# Shaping a Minibinder Against a Bacterial N-Acetyltransferase Domain

A phenylalanine at the end of a helix stood at the heart of this site, with a glutamine beside it and a tryptophan on a nearby loop. It belonged to our target, a bacterial N-acetyltransferase domain-containing protein.

The target sequence: MKEFRQLTVEDTAEYHKVLIDGYAAIKDFPITFDAIDFTEEESKEWIETYPVYGLYIDGQLVSSITFCMPWVKYSTPDKFPHIAHFVTAPAFKGKGYARETLGYAEELLKTQFKTPAVTLGTAKEHPWLPKMYESFGFKAYDQVHFRGKQHTTVLFKKDLI

The starting binder, 63 residues long: GLSEEDKNYIRKNWKSFLKVIKKKSPQAYRLLKKLYKKEGFSDTVFAFIDWLIENLGIKKKDF

Folding the sequences together gives this model.
């Protein structure tokens, strides 16, 4: 059955596999996502540091989403949660699970945190991610080239209320 | 941000504050407890508290 829940360190191995496998194709593009080369220990540290959530189907992690909260610095408007490590396991891609996971995440942010908006950044050079986020209702508002990245980051915002 | 007076009031009433947070948002409560366990009353913890007070509409009389 479906469950959207926060991950704990006990979920590290499954999370790590989803993260690495889900981002594997990024290596074919001039794009620098830090998660591409995460070790399992780095995945554990991520879960310990940030609120990491996942959609589980029949006890299997299908898709995961992290909120970097406003007290954690990113190139985002102050006061809004920032989505990171939004990834779907390859076996579950193309089935609408990313949209469904985002729907659970937005409802949690709206009802549990009462935040009026959420932000994210993605690679301008990615062949379909920017268009996917637009289809999810995000609007681009800025572009930034972060030091050490191969790509330009498009910053997106979605109003939740 | 929170004034030093506001911070002191929250420190004094921490258990009551957490009860209010837990009632309004179990998920925010879980995250706040995790951060507090790690850092105590750090600047980061107070920044999160300030954000929660604003977003959840918490008043001094509530705790």
């Amino acid at each position: 059955m479906k469950e959207f829940r926060q991950l704990t360190v006990e979920d590290t191995a499954e999370y790590h596999k989803v993260l690495i496998d889900g981002y594997a194709a990024i290596k074919d593009f001039p794009i620098t996502f830090d998660a591409i080369d995460f070790t399992e220990e780095e995945s554990k540290e991520w879960i310990e540091t940030y609120p990491v959530y996942g959609l589980y189907i029949d006890g299997q992690l299908v898709s995961s989403i992290t909120f970097c909260m406003p007290w954690v610095k990113y190139s985002t408007p102050d006061k809004f949660p920032h989505i990171a490590h939004f990834v779907t396991a390859p076996a579950f891609k193309g089935k609408g699970y990313a949209r469904e996971t985002l729907g659970y995440a937005e409802e949690l942010l709206k009802t549990q945190f009462k935040t009026p908006a959420v932000t994210l950044g993605t690679a301008k050079e990615h062949p379909w991610l920017p268009k996917m986020y637009e289809s999810f209702g995000f609007k681009a508002y800025d572009q930034v080239h972060f030091r050490g990245k191969q790509h330009t980051t498009v910053l997106f915002k979605k109003d939740l209320i | 941000g929170l004034s030093e007076e506001d911070k002191n009031y929250i420190r004094k009433n921490w258990k009551s504050f957490l009860k209010v947070i837990k009632k309004k948002s179990p998920q925010a409560y879980r995250l706040l407890k995790k951060l507090y366990k790690k850092e105590g009353f750090s600047d980061t913890v107070f920044a999160f508290i300030d954000w929660l007070i604003e977003n959840l509409g918490i008043k001094k009389k509530d705790f």

Every structure and binding effect here came from computation, and none should be taken as a laboratory measurement.

That phenylalanine was target Phe113, and the binder faced it with its second and third helices. Each trial made replacements in the baseline, meaning the best binder so far.

## Trial 1: Ser25→Leu

Ser25→Leu was predicted to be strongly deleterious. From a binder loop, serine had hydrogen-bonded to both the backbone and side chain of target Gln112. Leucine offered bulk and no hydroxyl, which may explain why the variant could not be placed reliably on the target.

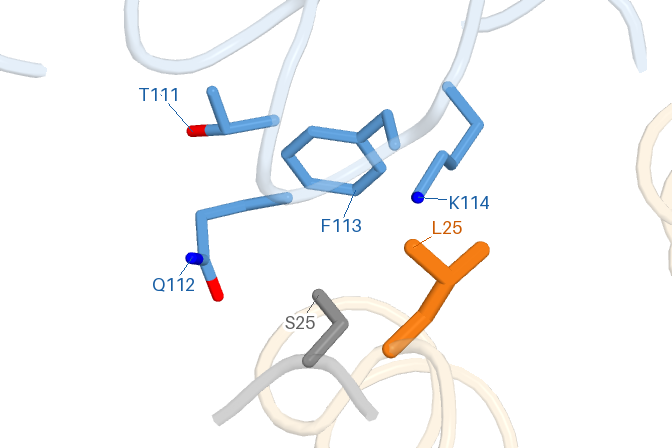
Ser25→Leu, with the old side chain gray, the new one orange, and target Thr111, Gln112, Phe113 and Lys114 blue. Here and below, any dashes link polar atoms that lie close in one sampled model; a bond that most other predictions lack is treated as absent in the text.

## Trial 2: Asn55→Asp

For Asn55→Asp, the prediction was strongly deleterious. This helix 3 asparagine had hydrogen-bonded to the backbone of target Phe113 and rested against target Lys114. Aspartate kept the shape but traded a hydrogen-bond donor for a negative charge, plausibly unwelcome near a backbone carbonyl. No dependable complex emerged.

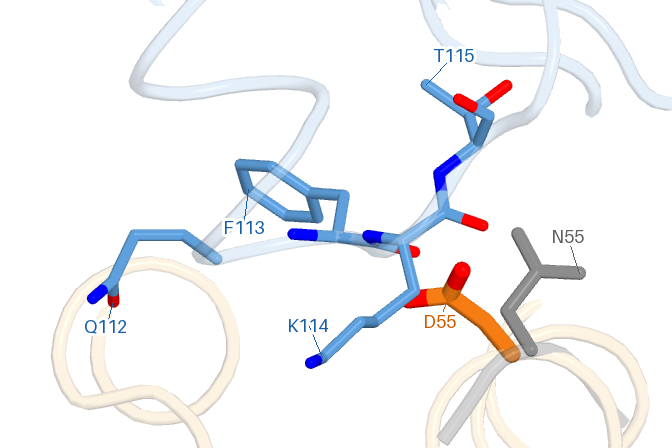
Asn55→Asp, laid onto the baseline pose beside target Phe113 and Lys114.

## Trial 3: Phe48→Glu

Phe48→Glu was predicted to be beneficial and entered the baseline. Both side chains lay against target Trp71, so glutamate perhaps supplied enough contact through its methylene groups while its charge faced water. Nearby, binder Ala47 took over from Thr44 against that tryptophan. Binder Trp51 lost contact with target Met69, and binder Asn55 lost its hydrogen bond.

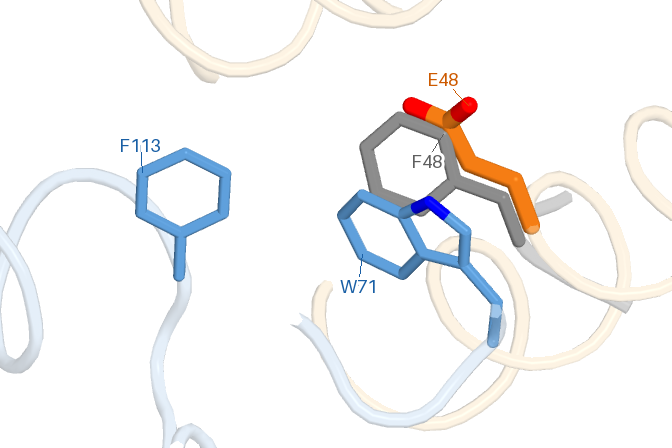
Phe48→Glu beside target Trp71 and Phe113.

## Trial 4: Pro26→Thr, Lys34→Arg, Leu56→Tyr

Together, Pro26→Thr, Lys34→Arg and Leu56→Tyr were predicted to be strongly deleterious. The proline had only grazed target Gln112, the lysine had hydrogen-bonded to the target backbone at Ile47 and Glu48, and the leucine had covered target Phe113 and Lys114. The binder's placement became uncertain. Tyrosine may have crowded the interface, but no single replacement could be blamed.

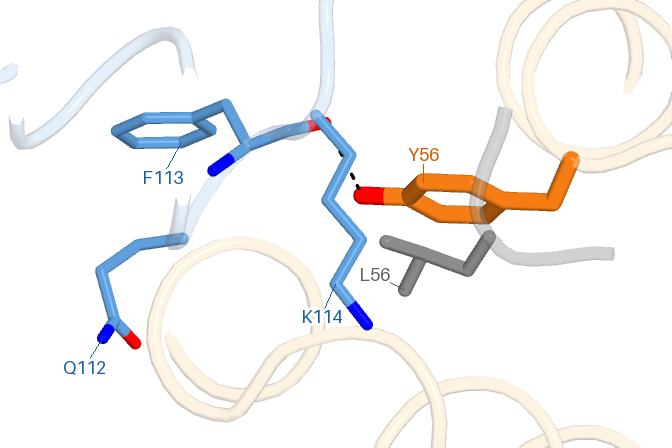
Leu56→Tyr with target Gln112, Phe113 and Lys114.

## Trial 5: Gln27→Val, Arg30→Leu

The pair Gln27→Val and Arg30→Leu was predicted to be beneficial, and both were carried forward. In helix 2, valine gave up glutamine's hydrogen bond to target Tyr53 and its contact with target Leu108. It still met target Gln112 and Phe113, and its backbone still bonded to the former. Arginine had merely brushed target Gln6, leucine found no lasting partner, and binder Thr44 returned to target Trp71. A compact, nonpolar residue may have suited position 27, though either replacement could have been responsible.

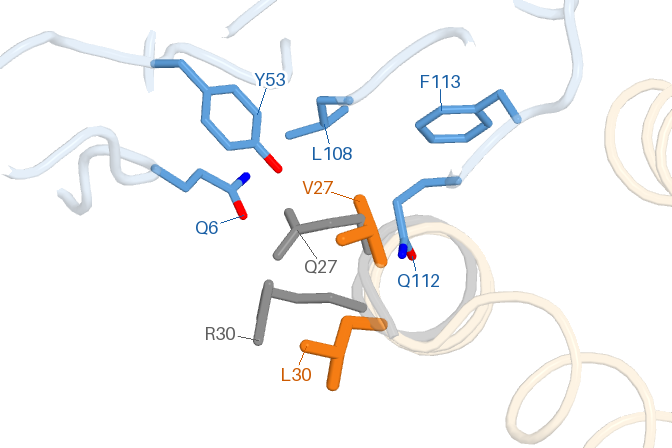
Gln27→Val and Arg30→Leu with target Gln6, Tyr53, Leu108, Gln112 and Phe113.

## Trial 6: Thr44→Met, Trp51→Asn, Asn55→Asp

Combining Thr44→Met, Trp51→Asn and Asn55→Asp gave a strongly deleterious prediction. Consider what the binder's tryptophan had been doing: nestling among target Pro70, Trp71, Phe113 and Thr115 while hydrogen-bonding to the backbone of target Lys79. Asparagine could hardly fill that space, and no convincing complex remained. However, the threonine against target Trp71 also changed, and aspartate at 55 had already fared badly alone.

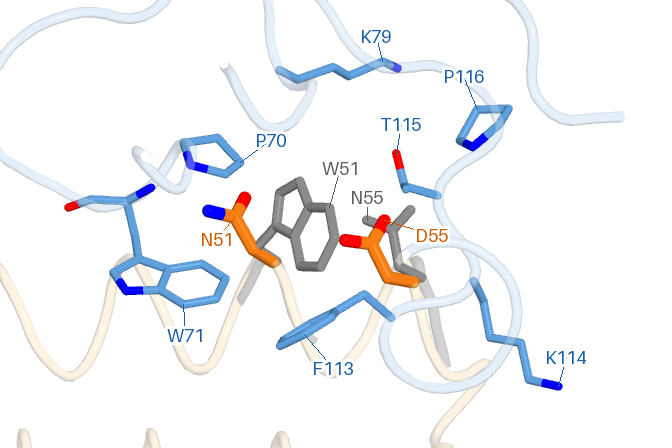
Trp51→Asn and Asn55→Asp, overlaid on the baseline pose near target Pro70, Trp71, Lys79 and Phe113.

## Trial 7: Glu48→Phe

Glu48→Phe, a return to the starting residue, was predicted to be deleterious. Yet the ring reached target Phe113 as well as Trp71, binder Trp51 picked up target Pro81, and binder Asn55 recovered its hydrogen bond. These added contacts did not explain the result, and glutamate stayed.

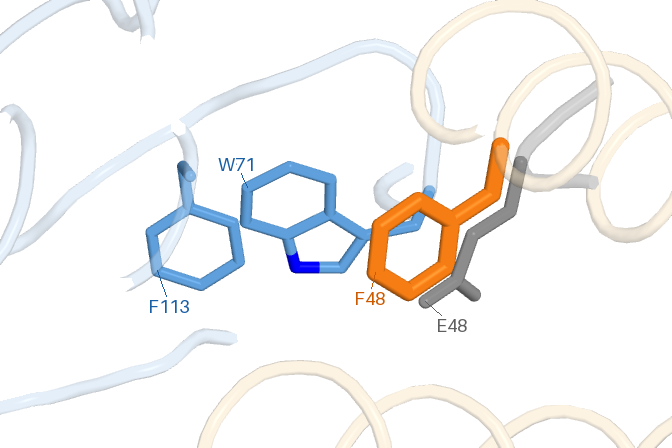
Glu48→Phe next to target Trp71 and Phe113.

## Trial 8: Glu48→Leu

With Glu48→Leu, the predicted effect was deleterious. Leucine still touched target Trp71, and binder Trp51 and Asn55 gained contacts, but binder Lys34 lost its bond to the target backbone and binder Leu56 left target Phe113. Both hydrophobic residues had now trailed glutamate, suggesting that polarity or charge mattered here.

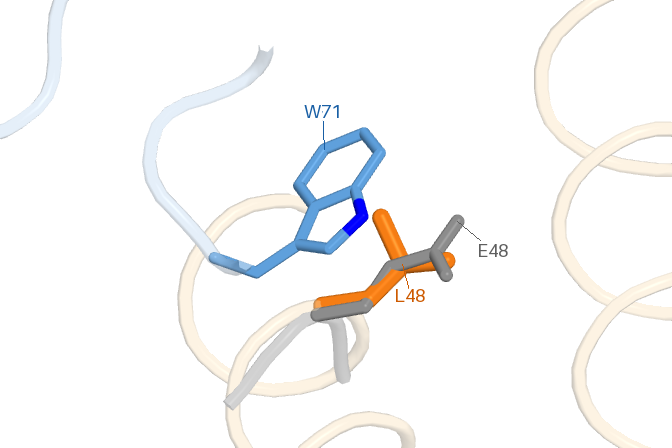
Glu48→Leu beside target Trp71.

## Trial 9: Lys34→Glu

The charge reversal Lys34→Glu was predicted to be deleterious. Lysine had donated a hydrogen bond to the backbone of the target's own Glu48. Glutamate could not do so, may have been repelled by that acidic residue, and made no persistent contact. Meanwhile, binder Thr44 left target Trp71 and binder Trp51 gained target Pro81.

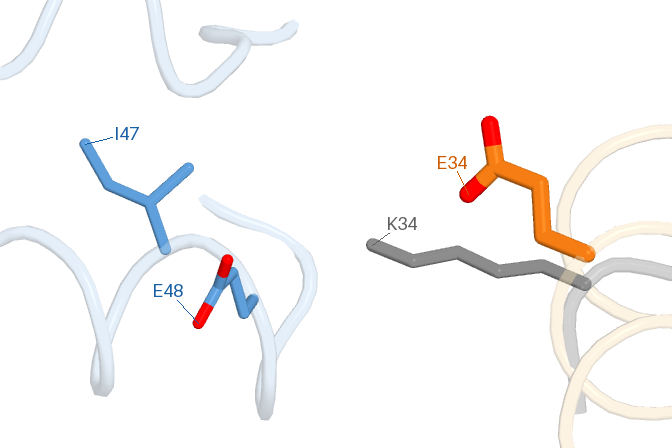
Lys34→Glu opposite target Ile47 and Glu48.

## Trial 10: Ala28→Tyr, Glu48→Phe, Glu54→Tyr

Ala28→Tyr, Glu48→Phe and Glu54→Tyr were jointly predicted to be strongly deleterious, leaving no trustworthy binding geometry. Alanine had sat directly against target Phe113, probably with little room for a ring, and binder Glu54 had formed a salt bridge with target Lys79. Either change might have added to the cost already seen for phenylalanine at 48.

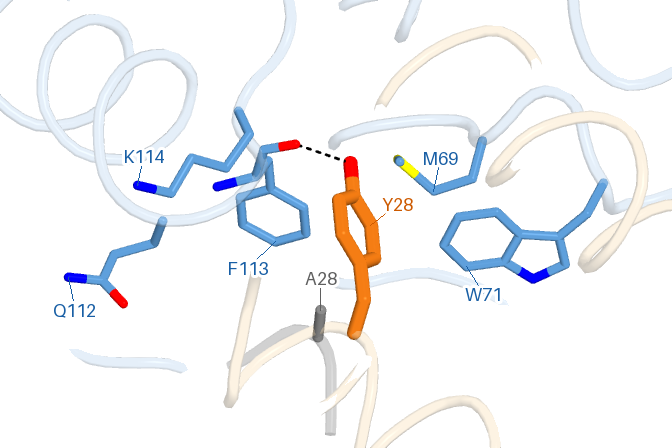
Ala28→Tyr among target Met69, Trp71, Gln112 and Phe113.

## Trial 11: Leu31→Tyr, Trp51→Phe

The prediction for Leu31→Tyr with Trp51→Phe was strongly deleterious. Leucine had fitted against target Pro51 and Phe113, where tyrosine may have been too large. Phenylalanine kept position 51 aromatic but lacked the indole NH that had bonded to the backbone of target Lys79. Either could have left the binder without a well-defined position.

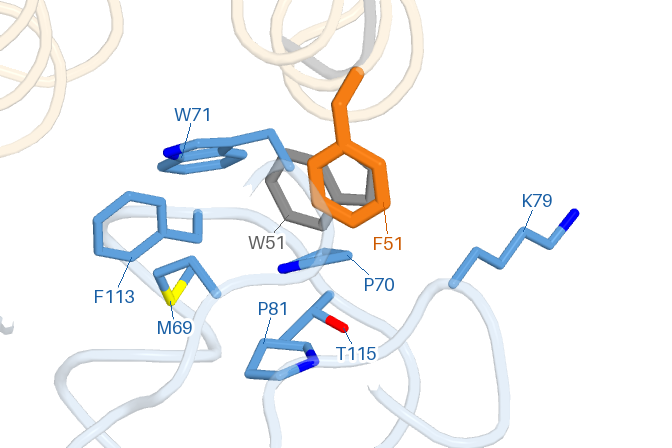
Trp51→Phe, laid onto the baseline pose among target Pro70, Trp71, Lys79 and Phe113.

## Trial 12: Val27→Phe

Val27→Phe was predicted to be strongly deleterious. The backbone hydrogen bond to target Gln112 survived, and the ring reached target Leu108, but binder positions 27 and 56 both lost target Phe113. Bulkier than valine and stiffer than glutamine, the ring perhaps pushed the binder off that central residue.

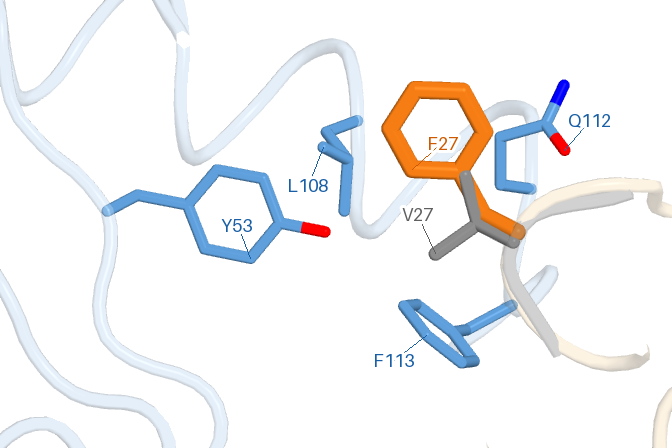
Val27→Phe with target Tyr53, Leu108, Gln112 and Phe113.

## Trial 13: Leu31→Val, Leu56→Gln

Pairing Leu31→Val with Leu56→Gln brought a strongly deleterious prediction. The leucines had converged on target Phe113 from different helices. Shortening one and making the other polar plausibly opened this hydrophobic cluster, though their effects could not be separated. The modelled complex became unreliable.

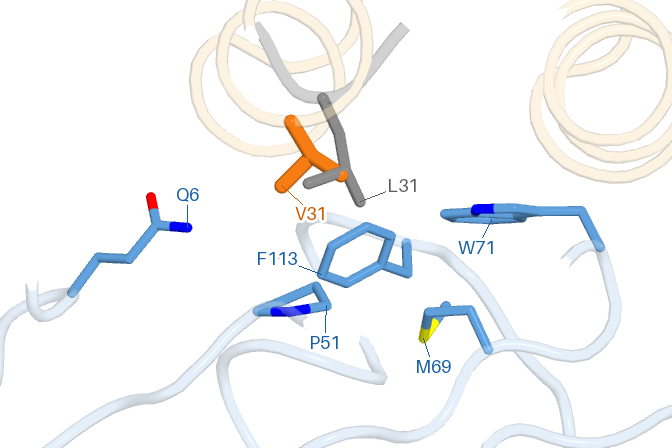
Leu31→Val near target Pro51, Trp71 and Phe113.

## Trial 14: Leu31→Tyr, Leu52→Lys, Leu56→Tyr

As a group, Leu31→Tyr, Leu52→Lys and Leu56→Tyr were predicted to be strongly deleterious. All these leucines had bordered target Phe113, although the one at 52 only skimmed it. Larger rings and a charge probably fitted poorly in that nonpolar space, and no credible bound arrangement was found.

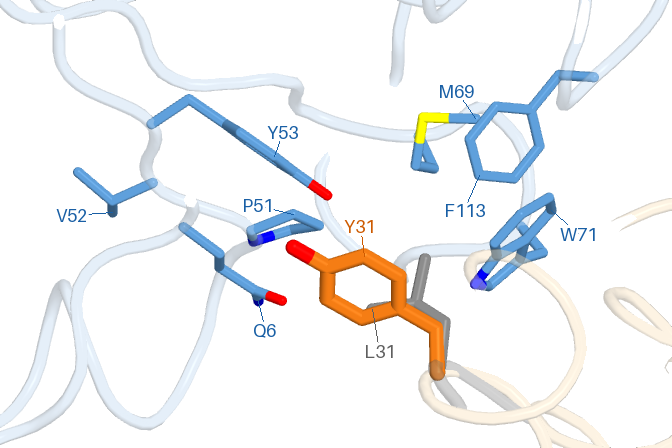
Leu31→Tyr, overlaid on the baseline pose near target Pro51, Tyr53, Trp71 and Phe113.

## Trial 15: Asn55→Leu

Asn55→Leu was predicted to be strongly deleterious. In this baseline, asparagine made only glancing contact with the target from Phe113 to Pro116, too little to explain why the binder's placement fell into doubt. Since aspartate had also fared badly, a neutral, polar amide may have mattered.

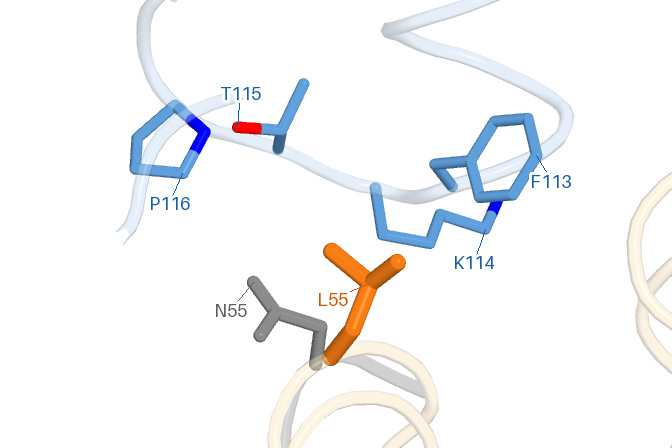
Asn55→Leu, laid onto the baseline pose beside target Phe113, Lys114, Thr115 and Pro116.

## Trial 16: Trp51→Val

For Trp51→Val, the computed effect was strongly deleterious, and this time the tryptophan had been replaced alone. Valine could neither span the space between target Pro70, Trp71, Phe113 and Thr115 nor bond through its side chain to target Lys79. Those losses likely explained the absence of a convincing complex.

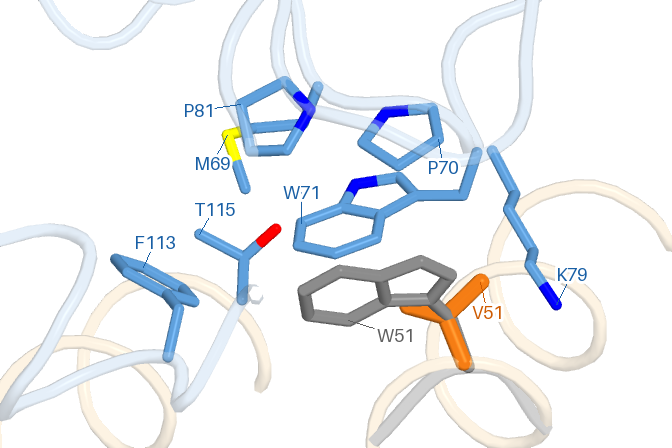
Trp51→Val, overlaid on the baseline pose among target Pro70, Trp71, Lys79, Phe113 and Thr115.

## Trial 17: Leu56→Ile

Leu56→Ile, an exchange of isomers, was predicted to be deleterious. Isoleucine held on to target Phe113 but lost target Lys114, while binder Thr44 slipped from target Trp71. Branching closer to the backbone apparently gave a poorer fit despite similar hydrophobicity.

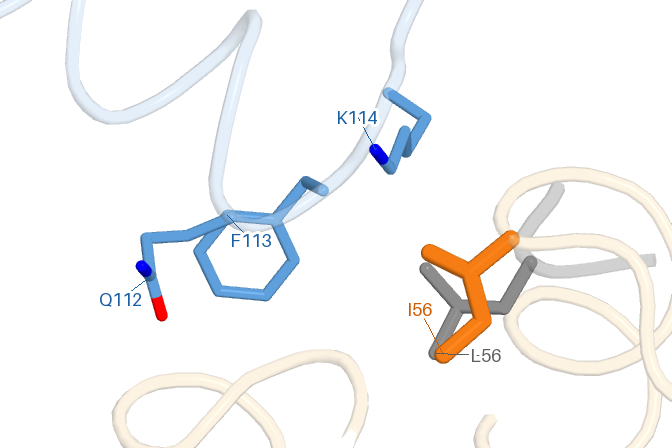
Leu56→Ile beside target Gln112, Phe113 and Lys114.

## Trial 18: Leu35→His

Leu35→His was predicted to be beneficial and joined the baseline. Both residues only brushed target Trp71, and binder Thr44 lost its contact there, so the contacts offered no clear reason. A more polar side chain may have suited this edge of the interface.

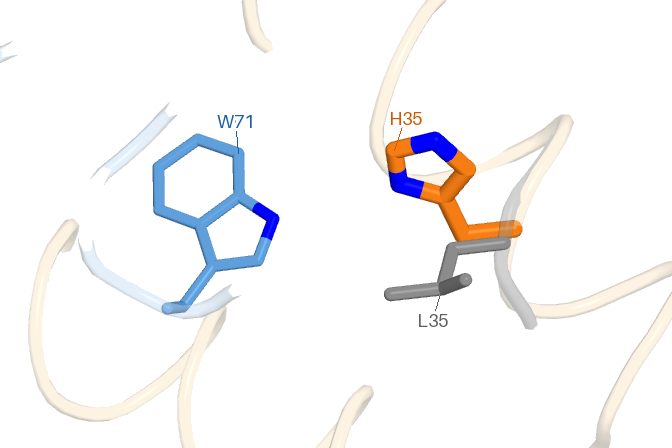
Leu35→His near target Trp71.

## Trial 19: Tyr9→His, Ile21→Leu, Ile53→Met

Tyr9→His, Ile21→Leu and Ile53→Met together received a beneficial prediction, and all were kept. None of these positions, two in helix 1 and one in helix 3, consistently touched the target before or after. Binder Leu52 settled against target Phe113, while binder Glu54 lost its salt bridge to target Lys79. Repacking within the binder was a possible cause, but no replacement could be credited individually.

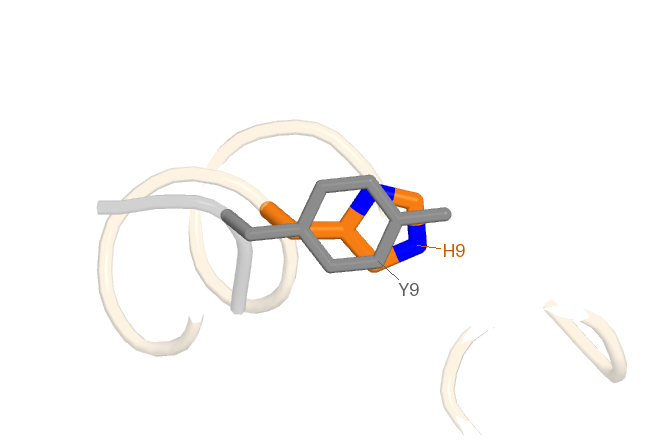
Tyr9→His, with no target residue near enough to draw.

## What the predictions favored

That variant was the best overall, and it was predicted to be far better than the start. It carried Tyr9→His, Ile21→Leu, Gln27→Val, Arg30→Leu, Leu35→His, Phe48→Glu and Ile53→Met.

Its sequence: GLSEEDKNHIRKNWKSFLKVLKKKSPVAYLLLKKHYKKEGFSDTVFAEIDWLMENLGIKKKDF

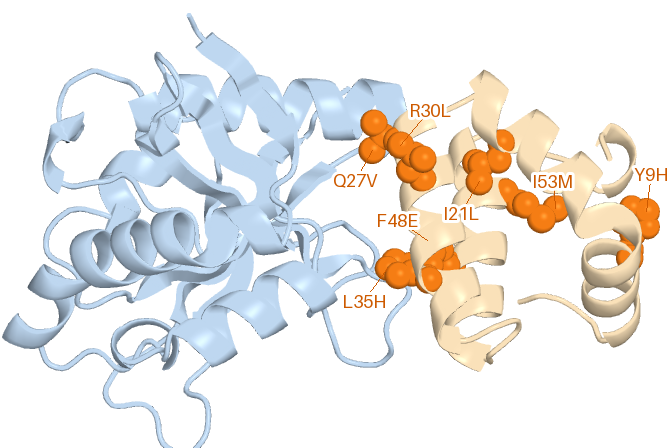
The final complex, with the target pale blue, the binder pale orange and side chains that differ from the start as orange spheres.

So what did this target want? The predictions favored a close hydrophobic fit around target Phe113, built from compact residues at binder positions 27 and 28, leucines at 31, 52 and 56, and tryptophan at 51. That tryptophan also reached the target's Pro70 and Trp71 and bonded to its Lys79 backbone.

Around this core, they favored polar binder residues: Ser25 to hydrogen-bond with target Gln112, Lys34 to reach the backbone of target Glu48, and asparagine at 55. Beside target Trp71, binder Glu48 and His35 were preferred to the hydrophobic alternatives tried.

They disfavored leucine at 25 or 55, a bulky ring at 27, acids at 34 or 55, a small side chain at 51 and isoleucine at 56. Tyrosines at 28, 31 and 56 also looked worth avoiding, although these were only tried alongside other replacements.